# Variants of a minibinder against FrrB

The target was FrrB from Bacteroidota.

Target sequence: MKKIKLFIVLFTVSSAVSGIKGQEVTVSAGADIVSSYIWRGLYSGPASVQPGISLSAGNFSVGAWGSTSFDSSWREFDLYAGYSIGNFSVLVTDYFFPRDLPSGEGSGYFDYSEHVFEATLGYSFGEVFPLSLAWNTNFAGDDDYSSYFEASYTLPVRSVNIDLILGATPWEGAYSDGFALINASIKASKEITITDSFSLPVFTQAILNPDTKDVFLVFGMSF

Starting binder sequence: MREVELIADGFTLRVKLRPDKPNRVISVKKNDGKTYRAQLILEPDKVTVIFPNSGKVYEFPLD

Folding the sequences together gives this model.
């Protein structure tokens, strides 16, 4: 087996802070627990814990996100870097799925053929028109350049936010064998006050994938 | 473009092989009814399907 040279995207907190004059670095850490991991209308795993950590300074952010199903059938480790200005955002994501390799071979992280890199361009119209759009394209590790477009509209109803979500893929790739609507969902989110200094965000989401003809009902919480 | 049927324990995959796209990300519906992400690697004499989470690798000869 011929090894492919590994390209490592290295993030350094010290360099980012030094490069952004007058900016405070904000650190965020937390985790989601979800009853099922559904991603862009696609099943990815059963009940999962999804930890994350991010660093933000000015318009820049970098972070790591993971998902591990409680039965270990799905394991994912992603690195990302983003930039936001005005209503626009750009995000680059390095997707990695640790696998069980023979003892002494590790998870395969430094074999770059195990990685898929994605670019996301986002646009939000703001509070007056609460529509958000995102275009996602795999630009390395996927010769189809598999792409996903999503539109999300937010309706606040008292203490509950309702998100209406539509997502589609434009051509053959990881999502479908051609153009398809793959995500039609309704998400209801609420914050539950636990103490004066701690609230628990929860959500329920009903998801239809019209292409695969799958339906899902997901519950999740963040802490 | 060549369409093949790849059969292994737990799945049957019909896939179009595209010589100009030797490294693709695909979705595989297994017999448990769930869809799994896989990498498809096309070489002149074989196609390889890799399931990253399980680490399982399936090779299918061509010819």
């Amino acid at each position: 087996m011929k090894k492919i040279k590994l390209f490592i995207v290295l993030f350094t907190v010290s360099s980012a802070v030094s490069g952004i004059k007058g900016q405070e670095v904000t650190v965020s850490a937390g985790a989601d627990i979800v009853s099922s991991y559904i991603w862009r209308g696609l099943y990815s795993g059963p009940a999962s814990v999804q930890p994350g950590i991010s660093l933000s300074a000015g318009n820049f952010s970098v972070g790591a996100w993971g998902s591990t199903s409680f039965d270990s059938s799905w394991r994912e480790f992603d690195l990302y870097a983003g930039y936001s200005i005005g209503n626009f955002s750009v995000l680059v994501t390095d997707y990695f799925f640790p696998r069980d390799l023979p003892s002494g071979e590790g998870s395969g992280y430094f074999d770059y053929s195990e990685h898929v890199f994605e670019a996301t361009l986002g646009y939000s119209f703001g509070e007056v028109f609460p529509l958000s759009l995102a275009w996602n394209t795999n630009f390395a590790g996927d010769d189809d350049y598999s792409s996903y477009f999503e539109a999300s509209y937010t309706l606040p109803v008292r203490s509950v936010n309702i998100d209406l979500i539509l997502g589609a893929t434009p051509w053959e790739g990881a999502y479908s064998d051609g153009f398809a609507l793959i995500n039609a969902s309704i998400k209801a989110s609420k914050e539950i006050t636990i103490t004066d200094s701690f609230s628990l965000p929860v959500f329920t989401q009903a998801i239809l994938n019209p292409d695969t003809k799958d339906v899902f009902l997901v519950f999740g919480m963040s802490f | 473009m060549r369409e093949v049927e790849l059969i292994a324990d737990g799945f049957t995959l019909r896939v179009k092989l595209r010589p100009d796209k030797p490294n693709r990300v695909i979705s595989v519906k297994k017999n448990d009814g769930k869809t799994y992400r896989a990498q498809l690697i096309l070489e002149p004499d074989k196609v390889t399907v890799i399931f990253p989470n399980s680490g399982k690798v399936y090779e299918f000869p061509l010819d």

Every structure and outcome described here was computed, and none rests on a binding measurement.

## K21L

K21L, in a binder loop, scored far below the starting design, which remained the incumbent. The lysine had rested against target D143 and formed a salt bridge with target D144. With leucine, the binder could not be placed reliably, so there were no new contacts to read. Leucine offers hydrocarbon but no charge, and losing the charge beside these aspartates was the likely problem.

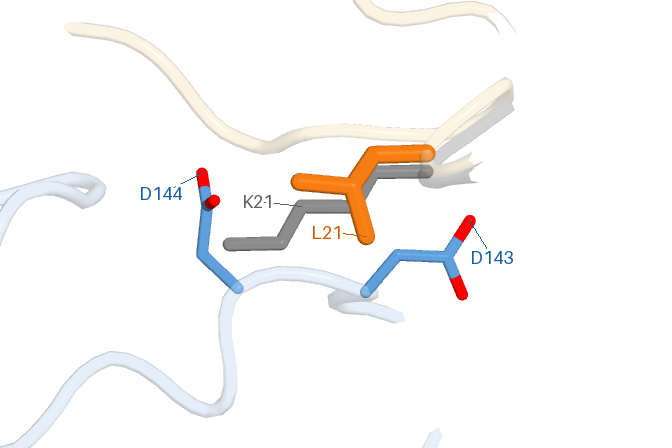
K21L beside target D143 and D144, with the old side chain in gray, the new one in orange and target residues in blue. In every panel, a dashed line is a polar contact in that particular model; only those that persist from model to model count as bonds in the text.

## K21Y

Tyrosine at the same position, K21Y, was predicted to be very harmful and was dropped. Again no dependable binding mode emerged. Tyrosine can donate a hydrogen bond to a carboxylate, but neither that ability nor its ring appeared to replace the lysine's ion pair with target D144.

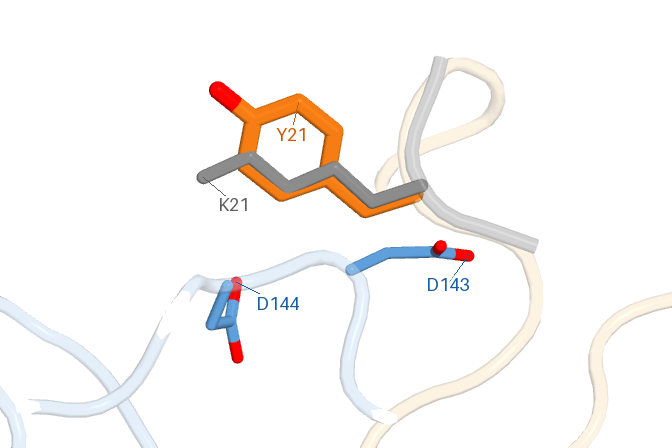
K21Y with target D143 and D144.

## K21L+S54A

For the paired loop edits K21L+S54A, predicted affinity was much lower than the incumbent's. Binder S54 had only grazed target R75 and D100, whereas K21 had supplied the salt bridge to target D144. The variant's placement was uncertain. Since K21L alone had done the same, the result said little about the alanine, except that it offered no rescue.

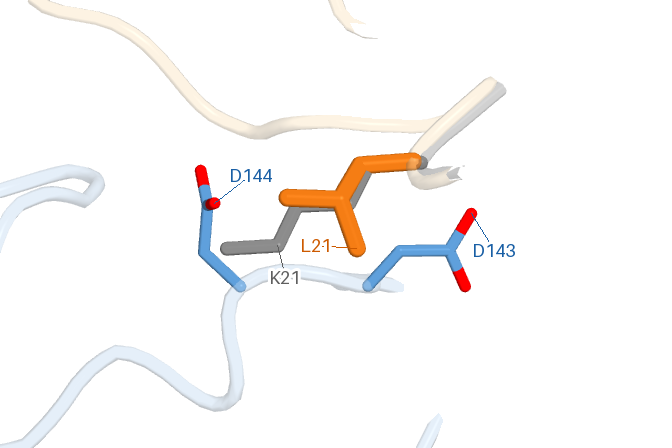
The K21L edit of K21L+S54A, with target D143 and D144.

## S54T

S54T was predicted to be harmless but brought no gain, so serine stayed. Threonine made no persistent contact in place of the serine's marginal ones with target R75 and D100, and the neighbouring binder N53 lost the hydrogen bond from its backbone to R75. Those interactions seemed to contribute little in this version of the loop.

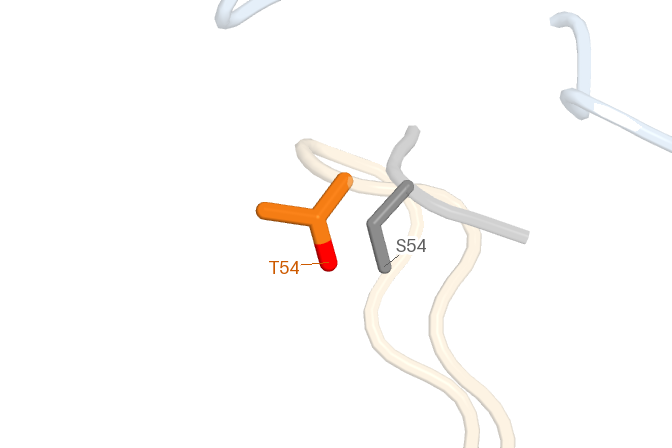
S54T, with no target residue near enough to be drawn.

## V25T

With V25T, in the binder's third strand, the modelled interface deteriorated, and valine was retained. Threonine lay against target D142 and A174 just as valine had, and binder Q39 even gained a hydrogen bond to the backbone of target G141. The contacts therefore did not explain the loss. The side chains are nearly the same shape, so one possibility was the cost of burying a hydroxyl where a methyl had been.

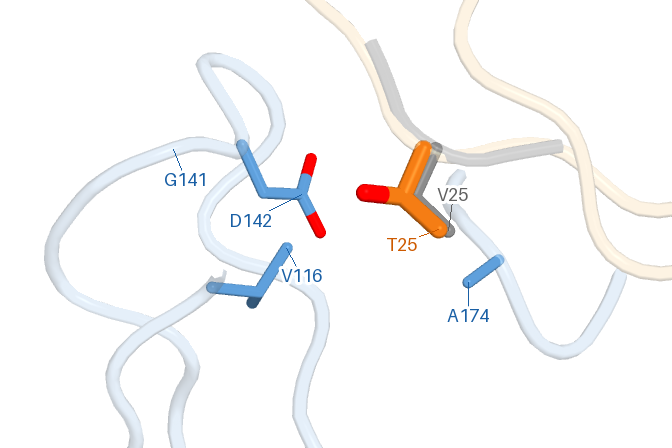
V25T among target V116, G141, D142 and A174.

## K21Q+R24M

K21Q+R24M was expected to hurt badly and was not kept. Binder R24, on the third strand, had formed salt bridges with target D144 and E172, while K21 also paired with D144. The replacements were fairly long but neutral, and the variant had no trustworthy position on the target. Loss of charge complementarity was a reasonable reading, although the damage could not be apportioned between the edits.

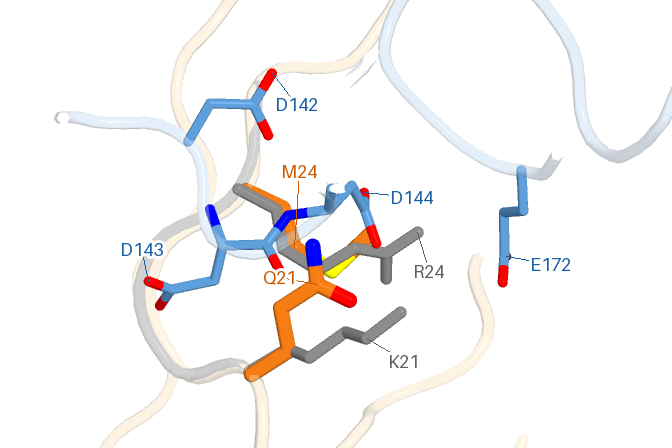
K21Q+R24M laid onto the earlier design's pose, with target D142, D143, D144 and E172.

## P52F

The modelled interface improved with the loop edit P52F, and this variant became the incumbent. Proline had touched target F97; phenylalanine reached both F97 and W74. A larger hydrophobic side chain plausibly covered this aromatic patch better, and removing proline may also have relaxed the loop.

The changes spread beyond the edit. Binder R37 gained contact with target L42 and a hydrogen bond to the backbone of target Y43, and binder Q39 bonded to target R99. Meanwhile, binder K34 stopped packing against Y43, and the backbone of binder N53 lost its bond to target R75.

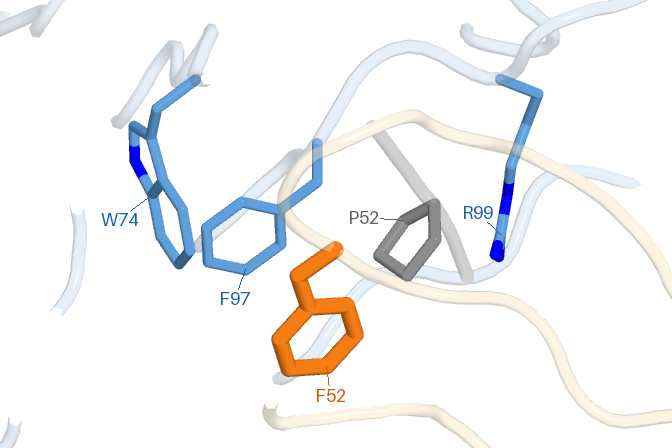
P52F with target W74, F97 and R99.

## N53G

N53G, at the next loop position, scored above the incumbent and was carried forward with P52F. Asparagine had leaned on target W74. Glycine gave that up but made a main-chain hydrogen bond with the backbone of target R75, and binder S54 paired in the same way with target S73. Glycine's conformational freedom probably let the loop settle against the target backbone. Binder K34 and Y36 also came to rest on target Y43, although binder R37 lost its bond to that residue's backbone.

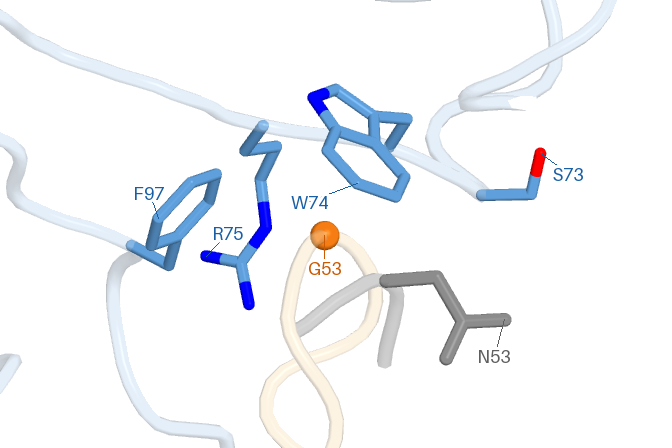
N53G with target S73, W74, R75 and F97.

## R18Y+Q39R

Predicted affinity was higher with R18Y+Q39R, and both edits joined the incumbent. At binder loop position 18, a salt bridge with target E172 gave way to a tyrosine that lay against the glutamate and hydrogen-bonded to it. On the fourth strand, binder Q39 had bonded to the backbone of target S113; arginine instead reached the backbones of target H115 and G141. A main-chain bond between binder G55 and target D100 was lost.

Arginine's length and multiple donors suit it to spanning backbone carbonyls, but neither edit was tested alone, so the gain belonged to the pair.

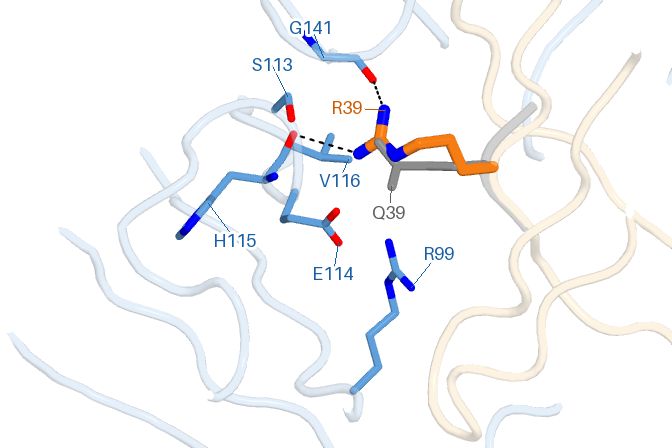
The Q39R edit of R18Y+Q39R, with target R99, S113, E114, H115, V116 and G141.

## F52I+V57L

F52I+V57L scored level with the incumbent and was not adopted. Isoleucine preserved the contacts with target W74 and F97, suggesting that binder position 52 did not need a ring. On the sixth strand, leucine stayed at the fringe of target R99, as valine had.

Elsewhere, binder K16 gained a salt bridge with target E172. Binder R39 traded its bonds to the backbones of target H115 and G141 for that of S113, and came close to the like charge of target R99. These changes may have offset one another.

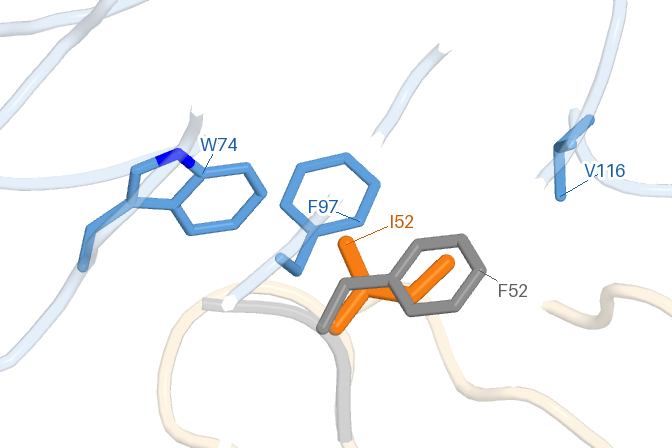
The F52I edit of F52I+V57L, with target W74, F97 and V116.

## V25K

The modelled interface deteriorated sharply with V25K, leaving the incumbent in place. Lysine kept the valine's contacts with target D142 and A174, including the main-chain bond to A174, and also reached target V116. Binder N23 and R39 gained hydrogen bonds to the backbones of target G141 and S113, respectively.

Nothing in those contacts accounted for the drop. Taken with V25T, it suggested a sheltered site where a polar group, and especially a charged one, paid heavily for shedding water despite the nearby aspartate.

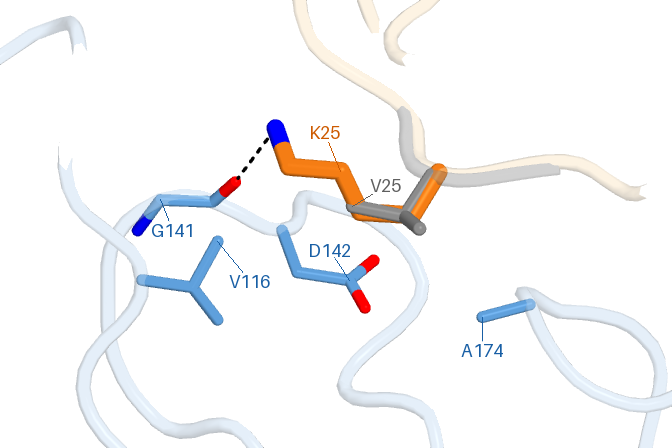
V25K among target V116, G141, D142 and A174.

## P22E

P22E left predicted affinity essentially unchanged, and proline stayed. This binder loop residue had only brushed target D143. Glutamate bonded to D143 through its own backbone, and the backbone of binder V25 gained a bond to target D142. Neither bond used the new carboxylate, which may be why an acid was tolerated here without helping.

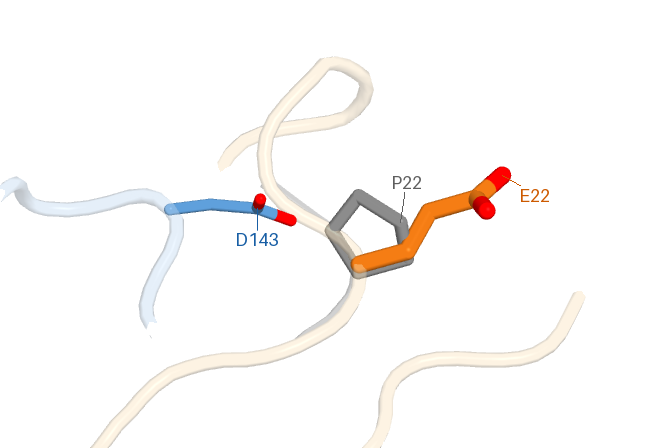
P22E beside target D143.

## F52L

F52L was expected neither to help nor to hurt, so phenylalanine was retained. Leucine stayed against target F97 but no longer reached target W74. The W74 contact was thus unlikely to be the whole reason for the earlier gain over proline. A sizeable hydrophobic residue against F97 seemed sufficient.

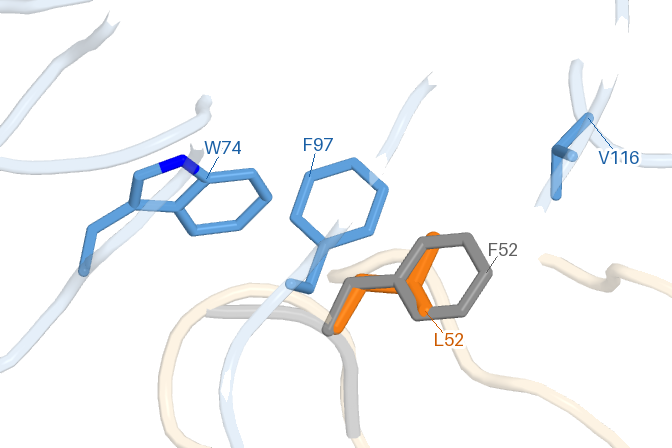
F52L with target W74, F97 and V116.

## N23S

On the third strand, N23S was predicted to be harmless, without displacing the incumbent. Asparagine and serine made the same hydrogen bonds to target D143, all through the binder's main chain. That would explain why shortening the side chain mattered so little.

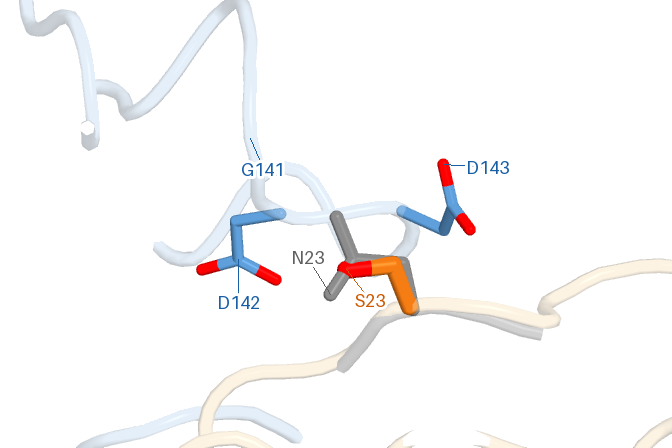
N23S with target G141, D142 and D143.

## S27D+R37A

S27D+R37A scored far below the incumbent and was discarded. Binder S27, on the third strand, had hydrogen-bonded to the backbone of target A174. Binder R37, on the fourth, had stretched across target W39 and L42 and bonded to target S44. The variant yielded no convincing complex.

Aspartate cannot replace serine as a donor and would bring negative charge toward an acidic region, while alanine removes nearly all of arginine's reach. Either edit, or both, could have been responsible.

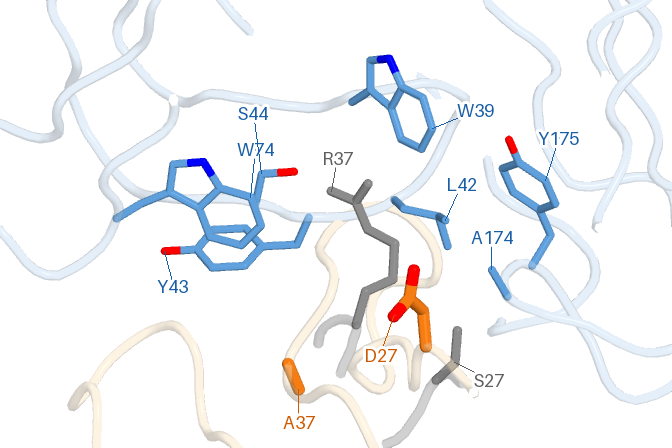
S27D+R37A laid onto the earlier design's pose, with target W39, L42, Y43, S44, W74, A174 and Y175.

## R24H

Predicted affinity was lower with R24H, so arginine stayed. Histidine still touched target D144 and hydrogen-bonded to it, but the salt bridges with target D144 and E172 were gone. Binder Y18 also lost its hold on E172. Being shorter and mostly neutral, histidine presumably could not link these carboxylates or keep the glutamate positioned for the tyrosine.

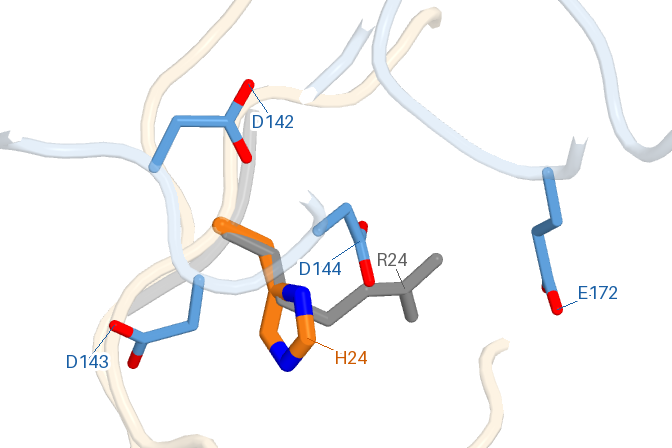
R24H with target D142, D143, D144 and E172.

## Y18K+F52L

With Y18K+F52L the modelled interface neither improved nor deteriorated, and the incumbent stood. Lysine replaced the tyrosine's hydrogen bond and packing at target E172 with a salt bridge. Leucine again kept target F97 and lost W74, and the backbone of binder V25 gained a bond to target D142. Because F52L alone had been neutral, lysine and tyrosine appeared to be comparable ways of engaging E172.

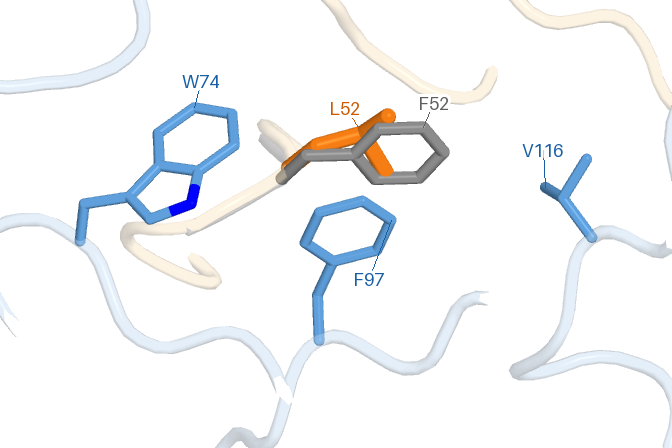
The F52L edit of Y18K+F52L, with target W74, F97 and V116.

## K34L

K34L, on the fourth strand, scored on a par with the incumbent and was not taken up. Leucine kept the contact with target Y43 and added target F216, while binder F52 picked up target V116. The extra hydrophobic contact brought no evident benefit. Unlike binder K21, this lysine had no salt bridge to lose, which probably made it replaceable.

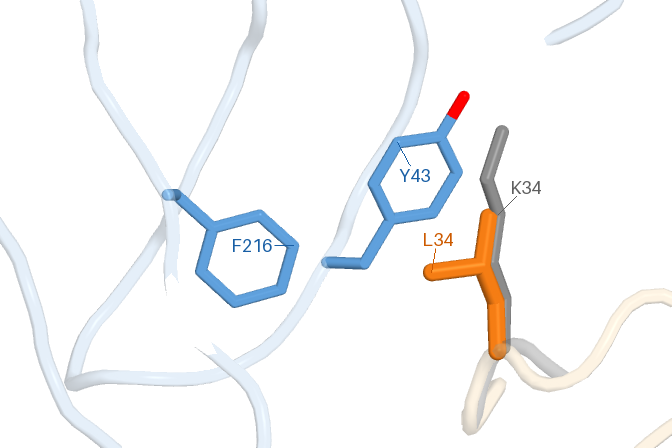
K34L with target Y43 and F216.

## The resulting design: R18Y+Q39R+P52F+N53G

The best design overall carried R18Y+Q39R+P52F+N53G. It scored far above the start, and its interface was predicted with confidence.

Final binder sequence: MREVELIADGFTLRVKLYPDKPNRVISVKKNDGKTYRARLILEPDKVTVIFFGSGKVYEFPLD

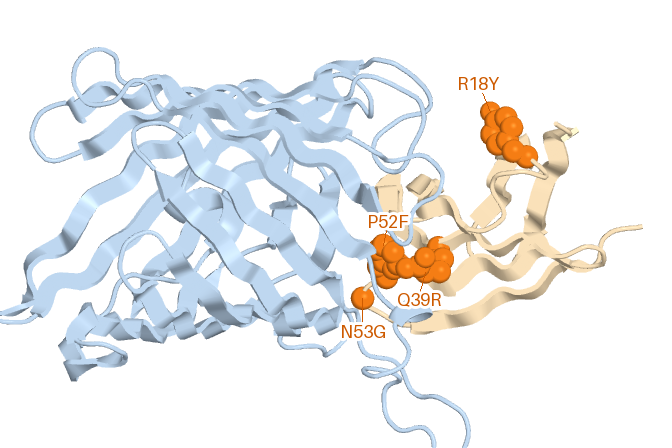
The whole final complex, with the target in pale blue, the binder in pale orange and the side chains that differ from the start as orange spheres.

## What the predictions favored against FrrB

The predictions favored positive charge facing the target's acidic D142–D144 loop and E172: lysine at binder position 21, paired with D144, and arginine at 24, linking D144 to E172. Beside them, position 25 did best as a small nonpolar valine against target D142 and A174. Position 18 could engage E172 with either tyrosine or lysine. Arginine at 39, reaching the target backbone, was favored as part of a pair with Y18.

At the aromatic patch of target W74 and F97, the models preferred a substantial hydrophobic residue to proline at binder position 52. Phenylalanine and leucine served about equally, as did isoleucine alongside V57L. Glycine was favored at 53, where the loop paired with the backbone of target S73 and R75. Binder S27 and R37 were best left in place, although they were only tested together.

The edits to avoid were those that removed the charge at binder position 21 or 24, or put a polar or charged group at 25. Positions 22, 23, 34, 54 and 57 tolerated the substitutions that could be judged there, without predicted gain. Added contacts alone were a poor guide to predicted affinity, which seemed to depend more on whether each side chain suited its surroundings.